Scientist: The target is the Chorein N-terminal domain of human bridge-like lipid transfer protein family member 3B: GIIKKQILKHLSRFTKNLSPDKINLSTLKGEGELKNLELDEEVLQNMLDLPTWLAINKVFCNKASIRIPWTKLKTHPICLSLDKVIMEMSTC

The starting design is a 94-residue minibinder: NELNVRVELKVNPLINADDPDDDRKVVNAIGFQMLAGVIASLIDLSVREGSRRILRRAKRLLDRLIRETEDTEDENVLAAVAAAKEKFVAAEGQ

Backbone model:
Amino acid sequence: GIIKKQILKHLSRFTKNLSPDKINLSTLKGEGELKNLELDEEVLQNMLDLPTWLAINKVFCNKASIRIPWTKLKTHPICLSLDKVIMEMSTC
Amino acid sequence: NELNVRVELKVNPLINADDPDDDRKVVNAIGFQMLAGVIASLIDLSVREGSRRILRRAKRLLDRLIRETEDTEDENVLAAVAAAKEKFVAAEGQ
């Protein structure tokens, strides 16, 4: 639905191969989860504007959690938590 | 040197609002928190290696992050920047 589209909009900017069928939302609990989320190293390298002596070699996220406060949407934002992003980097 | 960075990110997207700046705010919040985590890990590396060079490089990135976040109201970004600052102060005293 609309909420999945908005979540995909924000996540797809820095993820690889993310699709709507990978997002599992519990409408009763207002909770969602994504596991084994692949992040885009090149996109993140540019997004962080890293100096040339610092490079991202691989990025991975074990779990992304989504919380939707259905009864309080006007006053409480949807919360997206990435727990944890693991970046393998090198310096020179 | 190899560096492994572990960061927990929290983002509050405005899914139901018509604010055109919200996408930029979300991207910035992610980037600033990640950069704070990178800085913290570089500081740890500098202590582990006994390297003033790495510590100076981490300080330059920290100064950049502080400048870029001086006007932010995002509580998650503020917390991440504060944690990086505290880590630098602790490392500087060694």

Where do they meet?

Colleague: The binder's first strand pairs, backbone to backbone, with the target from Leu80 to Thr91. Its first helix covers a hydrophobic patch including target Phe14, Met47 and Leu48, and its second helix reaches target Trp53. None of these binders has been made or tested, so structures and binding effects are all predictions.

Scientist: What happens in the first round, with binder lysine 10 to tryptophan?

Colleague: Predicted affinity falls. In the strand, Lys10 only grazes target Leu80 and Ser81, whereas tryptophan lies against Arg67, Cys79 and Ser81. However, binder Val5 and Leu9 lose hydrophobic contacts, and binder Asp23 loses its salt bridge to target Lys9. Accommodating the ring may cost more than it returns, and lysine stays.

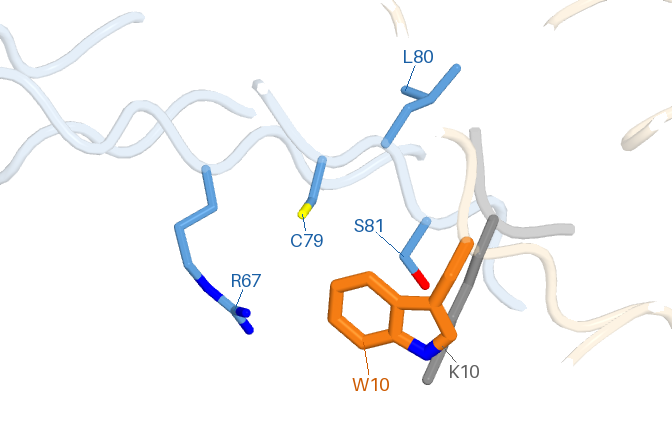
Lysine 10 to tryptophan near target Arg67, Cys79 and Ser81, with the old side chain gray, the new one orange and target residues blue. These views use one predicted model apiece and draw its polar contacts as dashes; a bond that most other predictions lack is treated as absent in the text.

Scientist: And arginine 6 to isoleucine, on the same strand?

Colleague: Predicted binding is about the same. Arginine skims target Val85 and Ile86, while isoleucine rests on Lys84. Binder Asp18 gains a salt bridge to target Lys9, but binder Arg24 approaches the similarly charged target Arg13. These effects may offset each other, and the change is dropped.

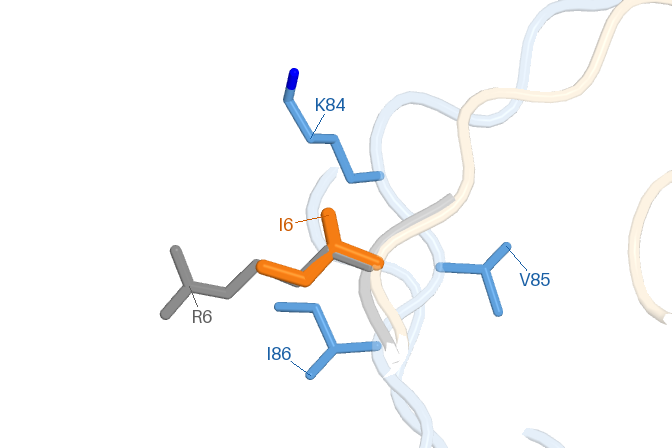
Arginine 6 to isoleucine, with target Lys84, Val85 and Ile86.

Scientist: What about valine 27 to leucine, in the first helix?

Colleague: That variant is predicted to bind far more weakly. Valine touches both target Arg13 and Met47, but leucine keeps only Arg13, and the nearby binder Asp23 loses its salt bridge. The longer side chain probably fits poorly where the helix meets the target, so valine remains.

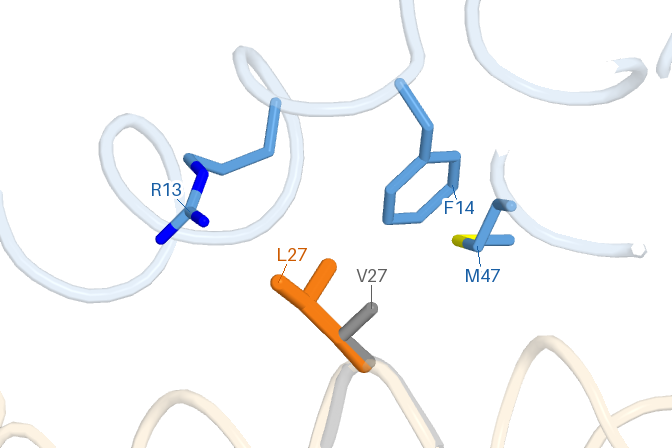
Valine 27 to leucine, beside target Arg13, Phe14 and Met47.

Scientist: How does isoleucine 15 to tyrosine fare?

Colleague: Predicted affinity falls sharply. Ile15, in the loop after the strand, leans on target Ile78, whereas tyrosine finds no lasting partner. The binder shifts, and its Leu3 pairs with target Met87 instead of Met89. This suggests that the loop's aliphatic contact helps position the binder. Isoleucine stays.

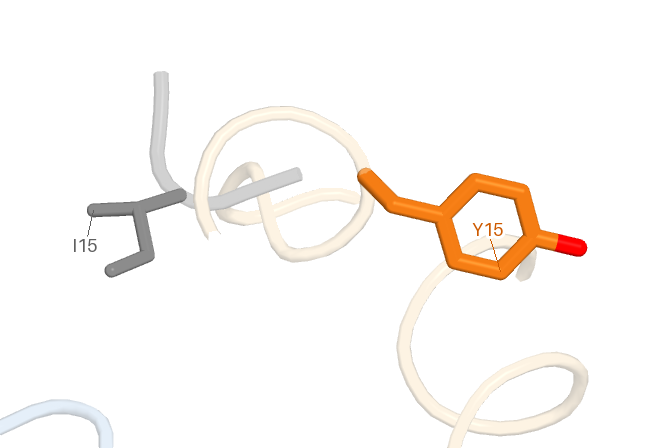
Isoleucine 15 to tyrosine, with the old binder laid onto the new pose and no target residue close enough to draw.

Scientist: What does glycine 31 to methionine do?

Colleague: It leaves predicted affinity essentially unchanged. Glycine, in the first helix, hardly reaches target Met47 and Leu48, and methionine settles against both. The contacts don't explain why this extra hydrophobic packing brings no benefit, and the change is not kept.

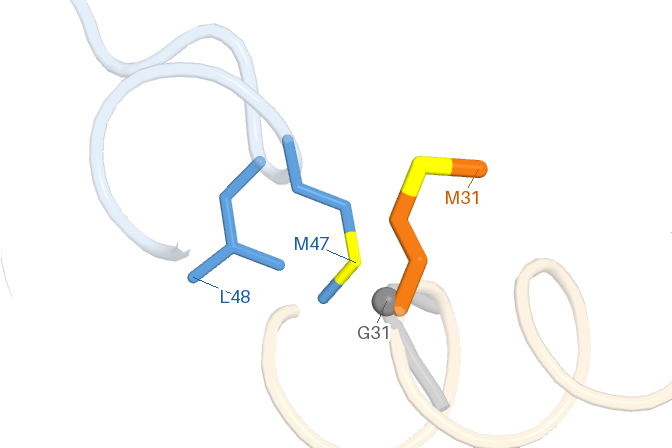
Glycine 31 to methionine, with target Met47 and Leu48.

Scientist: Back on the strand, what about leucine 9 to valine?

Colleague: The design is predicted to bind more tightly. Leucine makes a backbone hydrogen bond with target Leu82 and touches Leu82 and Val85. Valine directs both its backbone bond and its side chain to Val85, so the strands align differently. Binder Glu8 also gains contact with target Ile86, and binder Ala17 with target Leu73. Valine's compact, beta-branched shape suits strands, which may explain the gain. This becomes the best design so far.

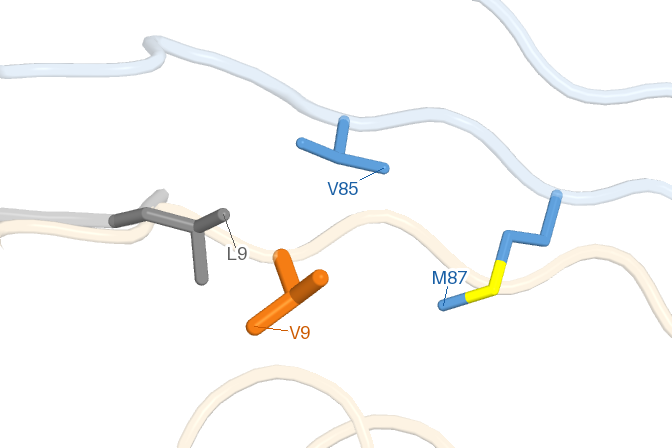
Leucine 9 to valine near target Val85 and Met87, with the old binder overlaid on the new pose.

Scientist: What if glutamate 2 to arginine and alanine 17 to leucine are added together?

Colleague: The pair is predicted to improve binding. Both sit in loops. Glu2 touches and hydrogen-bonds to target Ser90, while arginine merely brushes Met89. Leu17 keeps alanine's contact with target Leu73, offering more hydrophobic surface. The binder also shifts back to its starting strand pairing, with its Leu3 opposite target Met89. Neither change can be credited alone, and both are carried forward.

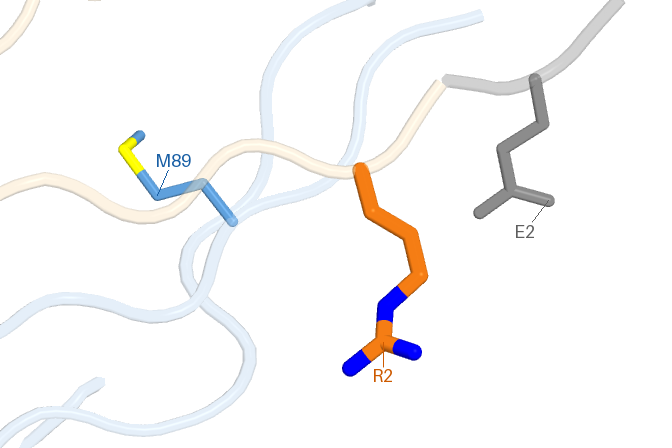
Glutamate 2 to arginine near target Met89, with the old binder superposed on the new pose.

Scientist: How about asparagine 1 to serine with glutamate 8 to aspartate?

Colleague: Predicted affinity holds level with the best design so far. Serine preserves the terminal backbone bond to target Thr91. On the strand, aspartate adds packing and a salt bridge with target Lys84 but, like glutamate, sits near the negative Asp83. Binder Ile30 also loses contact with target Met47, perhaps cancelling any gain. Neither change stays.

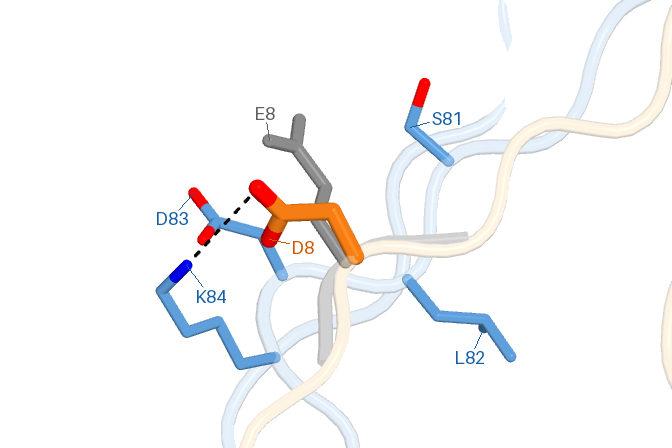
Glutamate 8 to aspartate, with target Ser81, Leu82, Asp83 and Lys84.

Scientist: And leucine 14 to histidine, in the loop after the strand?

Colleague: There is little difference in predicted binding. Leucine touches target His10, Ile78 and Leu80, and its backbone bonds to the first two. Histidine rests on target Pro77 instead. The contacts don't show why so much can be given up without cost. Leucine is retained.

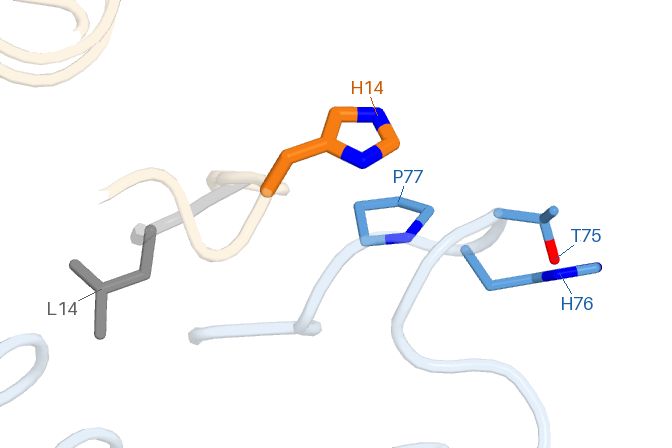
Leucine 14 to histidine near target Thr75, His76 and Pro77, with the old binder laid onto the new pose.

Scientist: What comes of valine 9 to tyrosine?

Colleague: It is predicted to impair binding severely. In the best design so far, Val9 pairs with and rests against target Leu82, but tyrosine does both with Leu80. The strand slides, and binder residues 1, 3 and 5 lose their previous backbone partners. With valine ahead of leucine and far ahead of tyrosine, this position seems to favor a small side chain. Valine stays.

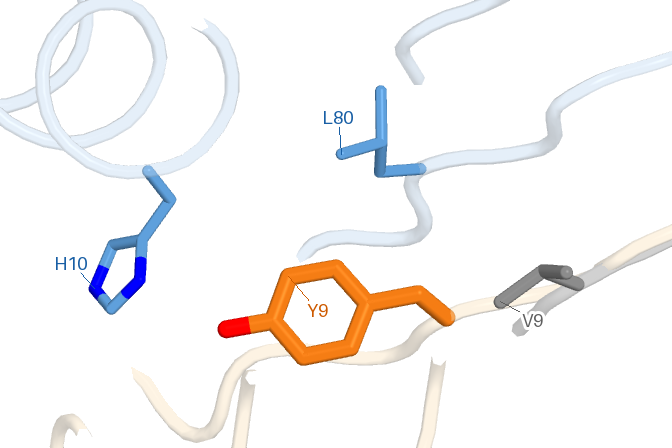
Valine 9 to tyrosine near target His10 and Leu80, with the old binder overlaid on the new pose.

Scientist: What about valine 27 to threonine?

Colleague: Predicted affinity rises slightly. Threonine keeps the helix's contact with target Met47 but gives up Arg13, and binder Ile15 stops packing against target Ile78. Those losses don't explain a gain. Still, threonine shares valine's size and branching, and both reach Met47 where leucine does not, so shape may matter more here than hydrophobicity. The change is carried forward.

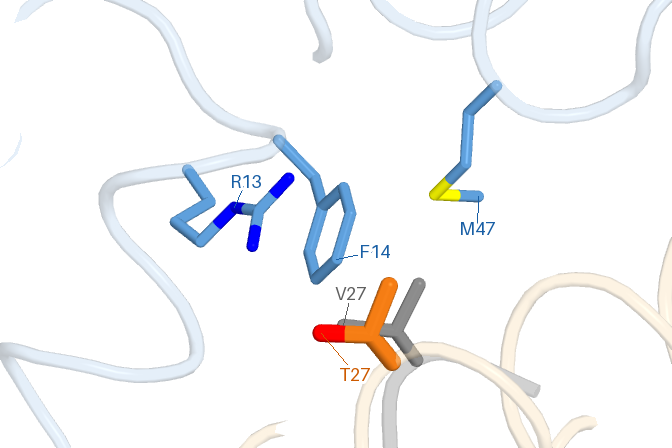
Valine 27 to threonine, beside target Arg13, Phe14 and Met47.

Scientist: And asparagine 1 to serine together with leucine 3 to tyrosine?

Colleague: The variant is predicted to bind about as tightly as before. Either residue at position 1 scarcely meets target Thr91 and Cys92. In these models it is binder Leu3 that pairs with Thr91, and tyrosine keeps that bond while adding another through its backbone. Backbone contacts may be fairly indifferent to the side chain. Both changes are set aside.

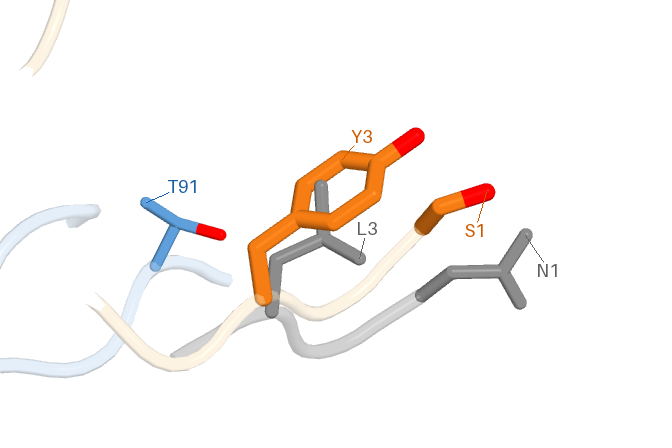
Leucine 3 to tyrosine and asparagine 1 to serine, with target Thr91.

Scientist: How does leucine 14 to tyrosine turn out?

Colleague: Predicted affinity hardly moves. Leucine now lies against target Pro77 and Cys79, and tyrosine does the same. Together with the histidine round, this suggests a tolerant loop position. Leucine remains.

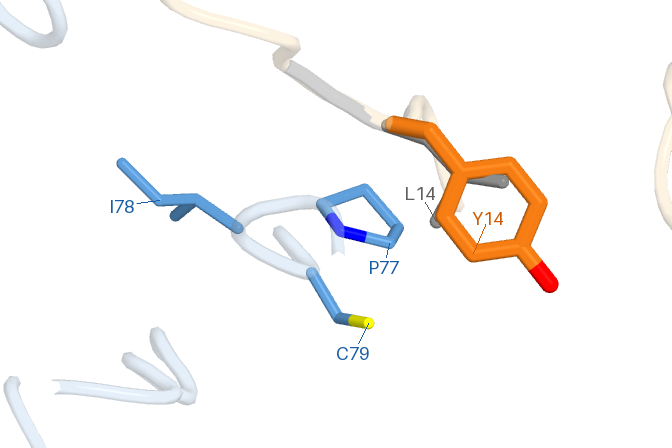
Leucine 14 to tyrosine, with target Pro77, Ile78 and Cys79.

Scientist: What does arginine 6 to isoleucine do on this background?

Colleague: Again, predicted binding is much the same. Here arginine touches target Ile86 and forms a salt bridge with Glu88, and isoleucine trades both for contact with Lys84. The binder's loop gains contacts with target His10 and Ile3, which may compensate. Arginine stays.

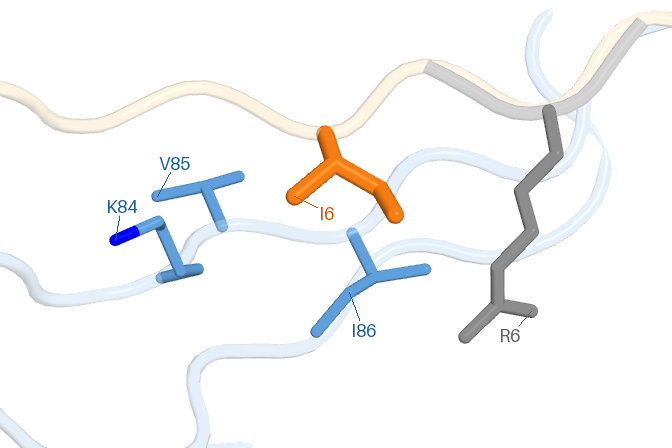
Arginine 6 to isoleucine near target Lys84, Val85 and Ile86, with the old binder superposed on the new pose.

Scientist: And lysine 10 to arginine?

Colleague: No clear change in affinity is predicted. Both side chains reach from the strand to target Asp83, and arginine adds a salt bridge with it. Such bridges often yield little when they compete with water, which may apply here. Lysine is kept.

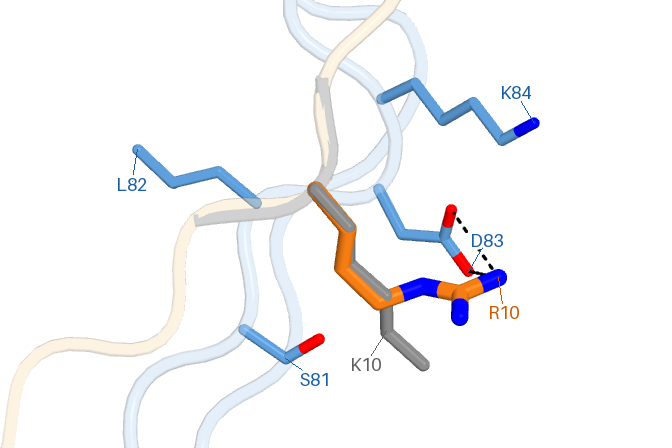
Lysine 10 to arginine, with target Ser81, Leu82, Asp83 and Lys84.

Scientist: Which design is best overall?

Colleague: It combines leucine 9 to valine, glutamate 2 to arginine, alanine 17 to leucine and valine 27 to threonine: NRLNVRVEVKVNPLINLDDPDDDRKVTNAIGFQMLAGVIASLIDLSVREGSRRILRRAKRLLDRLIRETEDTEDENVLAAVAAAKEKFVAAEGQ

It is predicted to bind far more tightly than the start, and its interface is modelled with confidence.

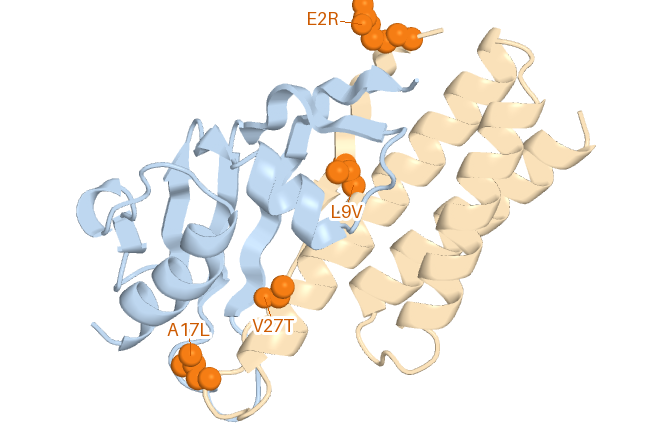
The final complex, with the target pale blue, the binder pale orange and side chains that differ from the start as orange spheres.

Scientist: So what does this target want from a binder?

Colleague: The predictions favor a paired strand with compact hydrophobic side chains. In this design, binder Val5, Val7, Val9 and Val11 pair with target Met89, Met87, Val85 and Leu82, respectively. The following loop holds aliphatic Ile15 and Leu17 against target His10 and Ile78.

On the first helix, position 27 favors a small, beta-branched residue against target Met47. Hydrophobic binder Ile30, Met34 and Val38 cover target Phe14, Leu48 and Met87, while binder Leu42 and Leu61 meet target Trp53. Binder Asp23 and Arg64 form salt bridges with target Lys9 and Asp49. Apart from position 27, these helix residues are never varied, so their importance is inferred from contacts.

The predictions disfavor tyrosine at binder positions 9 and 15, tryptophan at 10 and leucine at 27. Extra packing at 31 and new salt bridges from 8 or 10 bring no clear predicted gain, so fit appears to matter more than added contact.